# Reading a nanobody interface on an acetyltransferase

A glutamate on one strand of [ribosomal protein bS18]-alanine N-acetyltransferase offers a binder both a charge to pair with and a backbone to hydrogen-bond to. Around it lies the site occupied by the nanobody (VHH) followed here. All structures and binding outcomes are computed predictions, with nothing measured at the bench.

Target sequence: MTGDDVPAVMELERALFPEDAWSENMLREELGARGRSYVVAETGDALVGYAGLRSVPPEGDVQTMAVARPVWGRGIGRALLAELLDRADRDGVTHMFLEVRDDNPRAQDLYARFGFRQIGVRRGYYKGADAIVMRRVATAGPESGEAEERA

Starting nanobody: EVQLVESGGGLVQPGRSLTLSCAASGFTVEGYNMGWYRQAPGKQRELVALISGDYTRYADSVKGRFTISRDNAKNSIYLQMNSLRPEDTALYYCAKGSPGGELKGRPSHRYWGQGTQVTVSS

Folding the sequences together gives this model.
């Protein structure tokens, strides 16, 4: 994501989050901040999704992730998450965190498929909804996990 | 104004079926995470089923017996309840949740209907 993407991202942001959209200034601050990595997803010439990573190795957070309604179920959310995790990996992040609403099963399932596991619940964190706190731990090398499990 | 109106509850014998309906106004159900919840006497409200686009999820206690669905033309969601048991007795609520495109949680408001009573008794 560059400054040239911001107008299109803000259009989606306001449409998707009418009650709590980020301001354009907040998004521009995030693009300029240290340890931030923001990406967009496009189909043809249309911007259809965006995501943001905050990386403070060995920890990282998904700051935002959103996909336009017309492209739900086309793997855009998966592609955005895969890109954030790849970038986090290169930064030396071993523990990735996020919060997802308890009423959002599609997002919860997406995160679970990428190895995120629930570690807590913040009751009433959102207006009339709970936050499910999820964590992904980067796996050790393939041989260490299986070969060394001796009873 | 967001409004959710549940209907279709009643008294039924164990093993029977009911269909609950939730008519929505003030928003388009297709664009949101929608759900059915229930509250039995003396218990906390619990999730029954969620729908977002074509994605569905069910509480373990109702899997294989209950089906959530959406009719975009009627701006409504439904809960088909089969093989009803006495432990399914509760006040059933329709809920409007977050926008379906939200993957990272945001503090949007969740809205509730008034509920429809389902009583399963011999």
């Amino acid at each position: 994501m560059t400054g040239d993407d911001v107008p299109a991202v803000m259009e989606l942001e306001r449409a998707l989050f009418p009650e709590d959209a980020w301001s354009e200034n907040m998004l521009r601050e995030e693009l300029g901040a240290r340890g931030r990595s923001y990406v967009v997803a496009e189909t043809g010439d249309a911007l259809v999704g965006y995501a943001g990573l905050r990386s403070v190795p060995p920890e990282g957070d998904v700051q935002t992730m959103a996909v336009a309604r017309p492209v739900w179920g086309r793997g855009i959310g998966r592609a955005l998450l895969a890109e954030l995790l790849d970038r986090a990996d290169r930064d030396g992040v071993t523990h990735m965190f996020l919060e997802v609403r308890d009423d959002n099963p599609r997002a919860q399932d997406l995160y679970a498929r990428f190895g995120f596991r629930q570690i807590g619940v913040r009751r009433g964190y959102y207006k009339g909804a709970d936050a499910i706190v999820m964590r992904r731990v980067a796996t050790a090398g393939p041989e260490s996990g299986e070969a060394e499990e001796r009873a | 104004e967001v409004q959710l109106v549940e209907s279709g509850g009643g008294l039924v014998q164990p093993g029977r079926s009911l269909t609950l309906s939730c008519a929505a106004s003030g928003f388009t159900v297709e664009g949101y995470n929608m759900g059915w919840y229930r509250q039995a006497p003396g218990k906390q409200r619990e999730l029954v089923a969620l729908i977002s686009g074509d994605y569905t999820r069910y509480a373990d206690s109702v899997k294989g017996r209950f089906t959530i669905s959406r009719d975009n033309a009627k701006n409504s969601i439904y809960l088909q309840m089969n093989s009803l048991r006495p432990e399914d007795t509760a006040l059933y609520y329709c809920a409007k949740g977050s926008p379906g495109g939200e993957l990272k949680g945001r503090p949007s408001h969740r809205y509730w209907g008034q509920g429809t009573q389902v009583t399963v008794s011999s």

Numbering runs sequentially along each chain, without an antibody scheme. Each mutant is made from the incumbent, the best design so far, and compared with it. CDR1, CDR2 and CDR3 are the nanobody's binding loops.

## The first half of CDR3 and the CDR2 face

E102W, in CDR3, leaves predicted binding about the same. The binder's glutamate lies against target F17 and hydrogen-bonds through its backbone to target N104. Tryptophan keeps both contacts, reaches target L16 and R101, and hydrogen-bonds to the L16 backbone. Meanwhile, a hydrogen bond to target R101 passes from binder S108 to binder S98. The wider contact brings no clear advantage, and the starting design remains the incumbent.

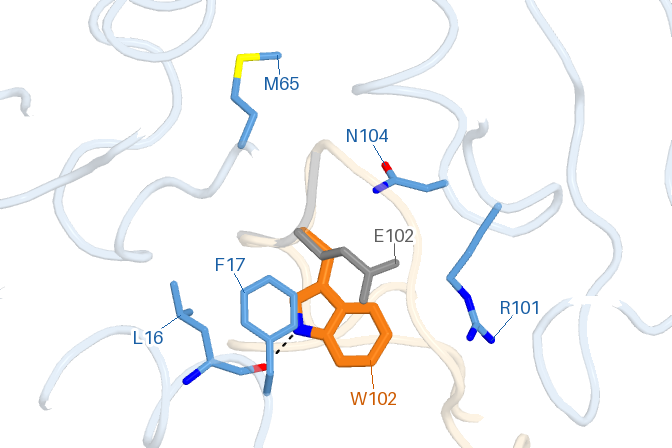
Binder mutation E102W, with the old side chain in gray, the new one in orange and target L16, F17, R101 and N104 in blue. In every panel, a dashed line is a polar contact in that particular model; the description keeps to bonds found in a majority of the models.

Y55I, in CDR2, ranks about level with the incumbent. Tyrosine rests on target P105, R106 and D109, at the start of a helix. Isoleucine gives up D109, which forms a salt bridge with binder R57, while binder N33 loses contact with target D103. These shifts may offset one another, and tyrosine stays.

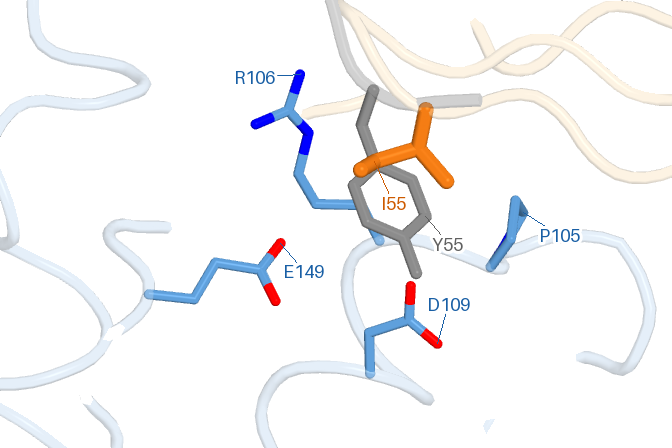
Binder Y55I beside target P105, R106 and D109.

The CDR3 mutant L103H is a poorer predicted binder and is set aside. Leucine nestles against target M65 and A107, and its backbone hydrogen-bonds to target M65 and Y111. The mutant cannot be placed reliably, so its contacts are unknown. A reasonable inference is that a polar ring suits these nonpolar neighbours less well than leucine does.

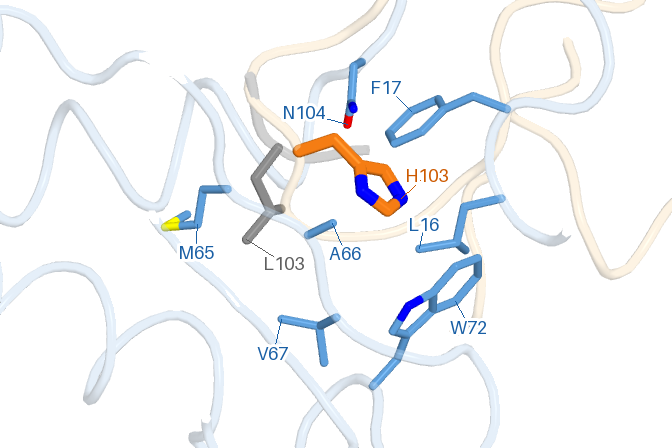
Binder L103H among target F17, M65, A66 and V67.

L50K, in CDR2, brings a large predicted loss. Leucine contacts target D103 and P105, whereas the lysine mutant yields no trustworthy arrangement of the complex. A nearby aspartate might seem to invite a positive charge, but partly burying lysine costs it favourable contact with water, which may outweigh the attraction. Leucine is retained.

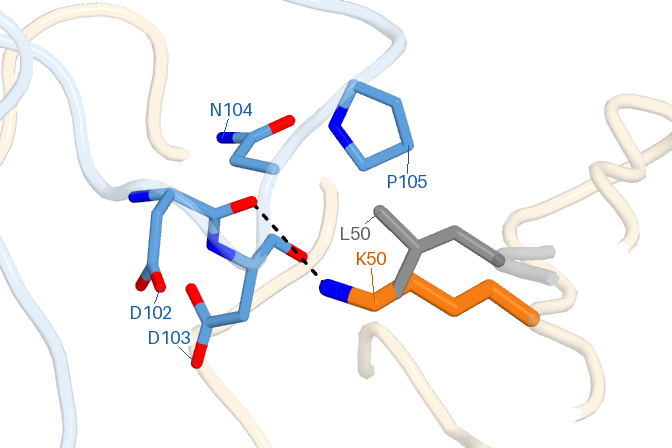
Binder L50K next to target D102, D103, N104 and P105.

S98P, early in CDR3, gives a better predicted binder and becomes the incumbent. Serine touches target R101. Proline keeps that contact and adds target D103, and binder L103 now reaches target L110. Because its ring restricts the backbone, proline may also help hold the loop in a shape that fits the site.

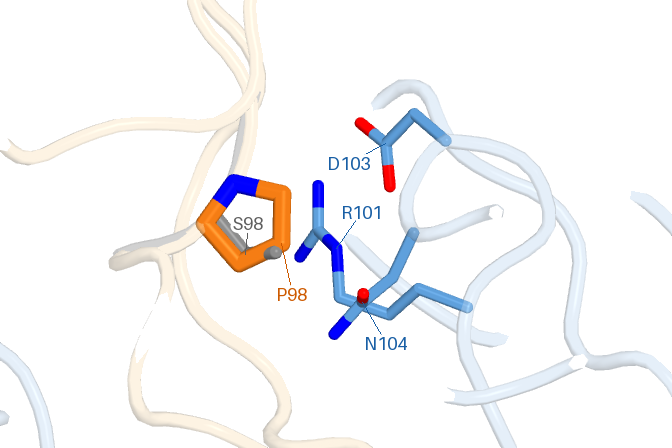
Binder S98P with target R101, D103 and N104.

## The binder's arginines and the flanking contacts

R57K in CDR2 and R106L in CDR3, made together, rank far lower. In the incumbent, binder R57 lies on target P105, hydrogen-bonds to Q108 and forms a salt bridge with D109. Binder R106 pairs with target E13, leans on F17 and hydrogen-bonds to T64. The mutant has no dependable modelled position. Leucine cannot supply arginine's polar side-chain interactions, which is a plausible cause, but the loss cannot be assigned to either mutation alone. Neither is kept.

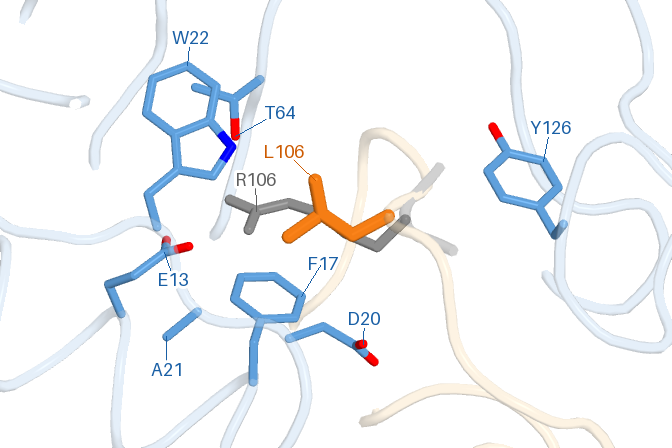
Binder R106L among target E13, F17, D20, W22 and T64.

R106K alone is a predicted loss, so the binder keeps its arginine. Lysine preserves the salt bridge with target E13, the contact with F17 and the backbone hydrogen bond to R101, and it also touches target D20. What disappears is the hydrogen bond to target T64. Charge alone therefore seems insufficient: arginine's broad guanidinium group can serve separate partners more readily than lysine's compact amino group.

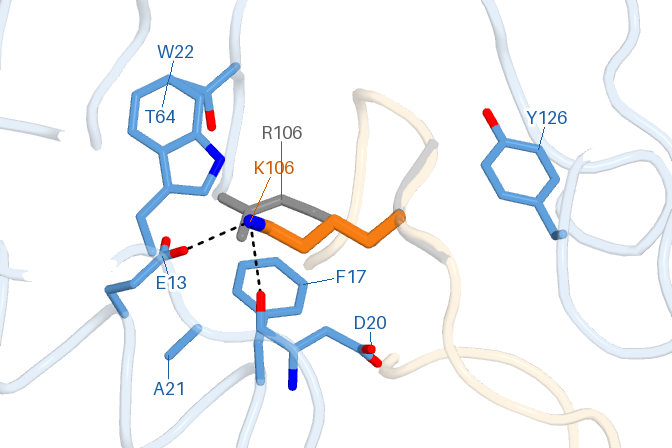
Binder R106K with target E13, F17, D20 and T64.

L50K, now made in the design carrying P98, ranks lower and is dropped. This time there is a structure to read. Lysine keeps leucine's contacts with target D103 and P105 and adds a hydrogen bond to the backbone of target D102, while binder E30 meets target R69. These contacts do not explain the loss, although a cost for burying charge would fit both L50K results.

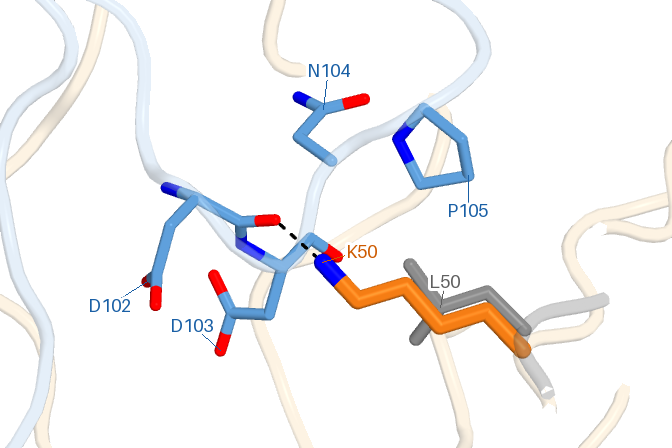
Binder L50K alongside target D102, D103 and P105.

H109K, late in CDR3, is a predicted gain and is carried forward. Histidine and lysine both lie against target K127 and hydrogen-bond through the backbone to target E19, so the contacts leave the gain unexplained. Lysine's more dependable positive charge might be attracted to the acidic target loop containing E19 and D20, but no salt bridge appears.

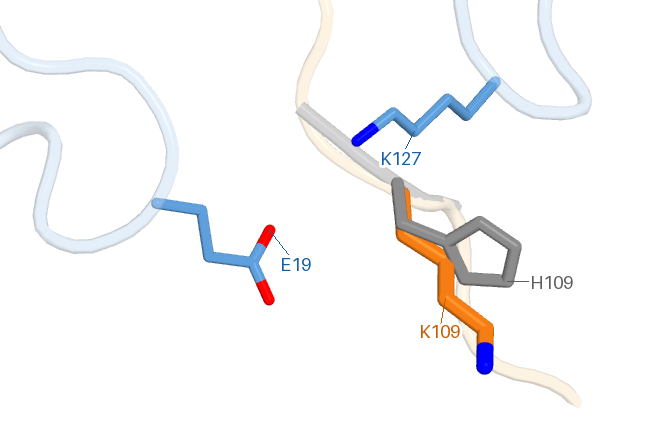
Binder H109K near target E19 and K127.

On this new incumbent, Y55I again makes little difference to the ranking. Here tyrosine touches target R106 and D109, while isoleucine touches target P105 and R106. Binder S52 also settles against target P105, and binder R57 gains a salt bridge with target D109. The aromatic ring appears dispensable when a branched nonpolar side chain replaces it, but the incumbent is unchanged.

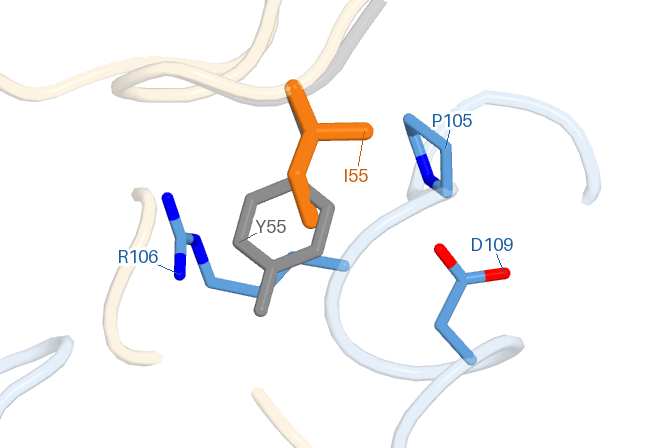
Binder Y55I against target P105, R106 and D109.

Combining Y55S in CDR2 with P98N in CDR3 produces a much poorer predicted binder. Serine keeps contact with target R106 but loses D109, and asparagine keeps target R101 but loses D103. Binder S108 also loses a hydrogen bond to target R101. New contacts from binder S52, R57 and G100 to the target helix evidently do not compensate. Removing proline plausibly undoes its earlier benefit, yet serine is never tested alone at position 55, so its share is unknown. Both mutations are discarded.

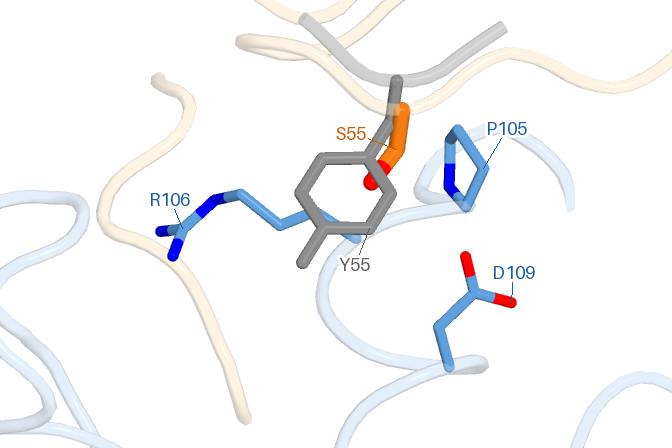
Binder Y55S facing target P105, R106 and D109.

## CDR3 along the target's strand and loops

With G105R, the design ranks far lower. The binder's glycine makes a backbone-to-backbone hydrogen bond with target E99, the strand glutamate whose charge pairs with binder K104. No reliable complex emerges for the mutant. Glycine fits tight spaces and adopts backbone angles that other residues resist, so arginine probably crowds or distorts this stretch. Glycine stays.

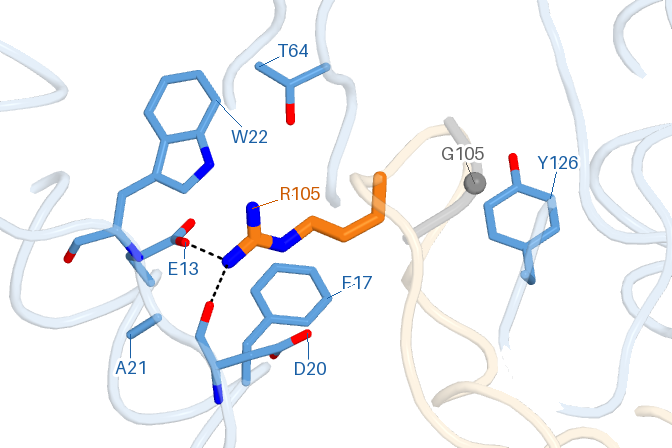
Binder G105R amid target E13, F17, D20, W22 and Y126.

R110D causes a large predicted loss and is also rejected. The binder's arginine forms salt bridges with target D102 and D103, touches A129 and hydrogen-bonds to the backbones of K127 and G128. It does sit near the like charge of target R101, which could make an acid look attractive. The mutant's placement is too uncertain to interpret, but aspartate would be expected to shorten the reach and turn attraction to the target's aspartates into repulsion.

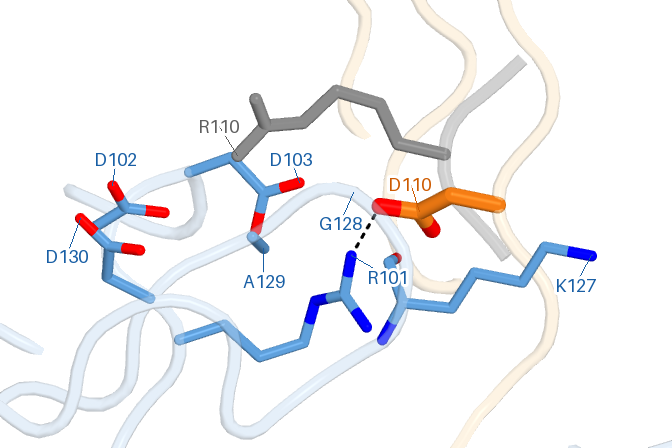
Binder R110D with target R101, D102, D103, K127 and G128.

## Around the rim of the interface

S52A, in CDR2, is neither a clear predicted gain nor a loss. Serine only grazes target R106 in this incumbent. Alanine contacts target W72, and binder R57 picks up its salt bridge with target D109. The hydroxyl seems to contribute little, though without an improvement serine remains.

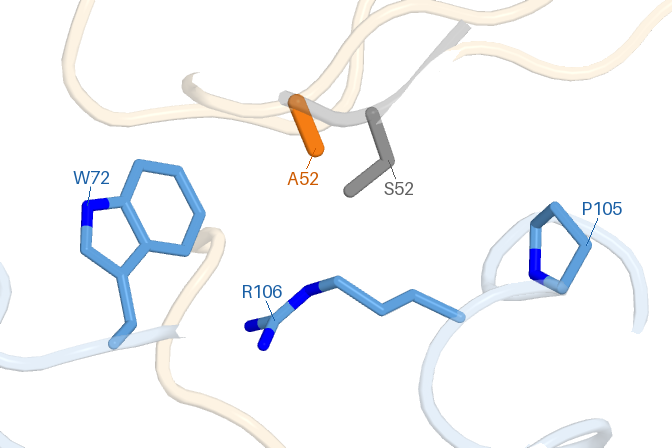
Binder S52A near target W72, P105 and R106.

The CDR1 pair E30S and G31T ranks higher, and both mutations enter the incumbent. Beforehand, the binder's glutamate only brushes target W72, and its glycine is similarly peripheral to target R69 and W72. Afterwards, serine remains marginal, but threonine rests against target R69, and the backbone of binder G100 gains a hydrogen bond to target R106. Added contact, a less flexible loop or removal of a negative charge could each help, and neither mutation is tested separately.

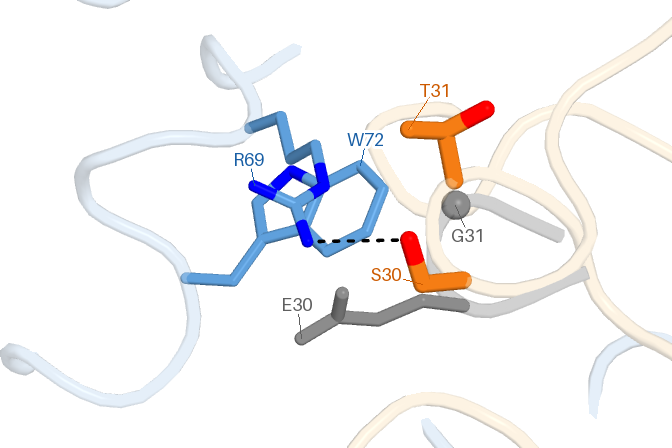
Binder E30S and G31T beside target R69 and W72.

P107L with K109D, both in CDR3, makes a far poorer predicted binder. Leucine retains proline's contact with target D20, adds a backbone hydrogen bond to it and reaches target Y126. Binder K109 only skims target E19 and K127 in this incumbent. Aspartate engages both, but brings its negative charge close to that of E19. Elsewhere, binder P99 leaves target F17, and binder S108 loses its backbone hydrogen bond to target D20. Repulsion and the loss of proline's stiffness are both plausible causes, and neither mutation is adopted.

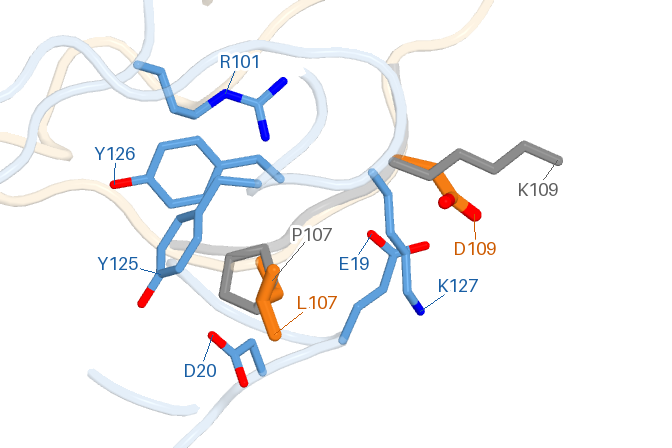
Binder P107L and K109D with target E19, D20, Y126 and K127.

S52A, repeated on the incumbent with the altered CDR1, ranks about the same. Serine now hydrogen-bonds to target R106, which alanine scarcely reaches, while binder K109 gains contact with target K127 in the mutant. A modelled hydrogen bond can thus be lost at little cost, perhaps because water serves as an equally good partner. The incumbent stands.

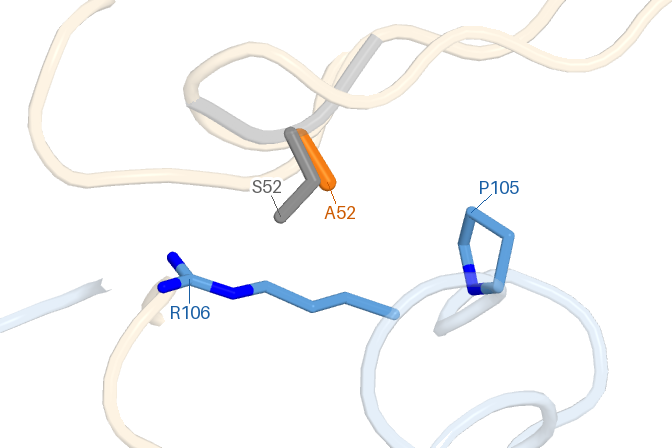
Binder S52A next to target P105 and R106.

## The whole interface

The best design overall carries E30S, G31T, S98P and H109K. It is a far better predicted binder than the start, and its interface is modelled with confidence.

Final nanobody: EVQLVESGGGLVQPGRSLTLSCAASGFTVSTYNMGWYRQAPGKQRELVALISGDYTRYADSVKGRFTISRDNAKNSIYLQMNSLRPEDTALYYCAKGPPGGELKGRPSKRYWGQGTQVTVSS

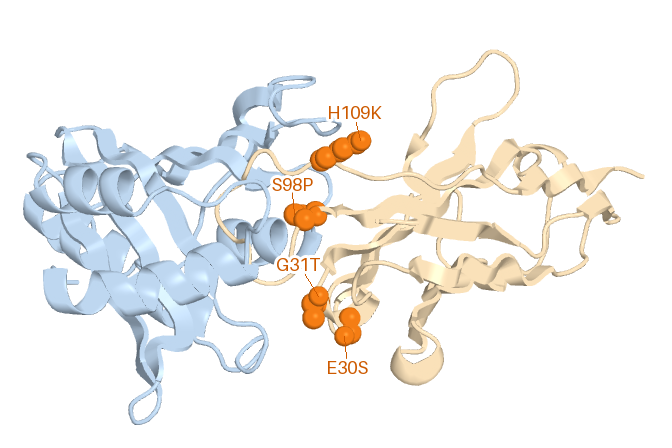
The final complex, with the target in pale blue, the binder in pale orange and side chains that differ from the start as orange spheres.

The predictions favor a binder anchored by CDR3, whose backbone pairs with target M65, V67 and E99. On the binder, they favor nonpolar leucine at 103, glycine at 105, and arginines at 106 and 110 that combine salt bridges with hydrogen bonds. Binder K104 looks central through its pairing with target E99, although no mutant tests it. Proline at 98 and lysine at 109 each improve predicted binding, as do serine at 30 and threonine at 31 taken together.

In CDR2, leucine is preferred to lysine at 50. There is more freedom elsewhere on the binder, with alanine tolerated at 52, isoleucine at 55 and tryptophan at 102. The predictions argue against histidine at 103, a bulky residue at 105, even a conservative lysine at 106 and charge reversal at 110. They also disfavor the tested pairs that remove a CDR3 proline, one of which places an acid beside target E19.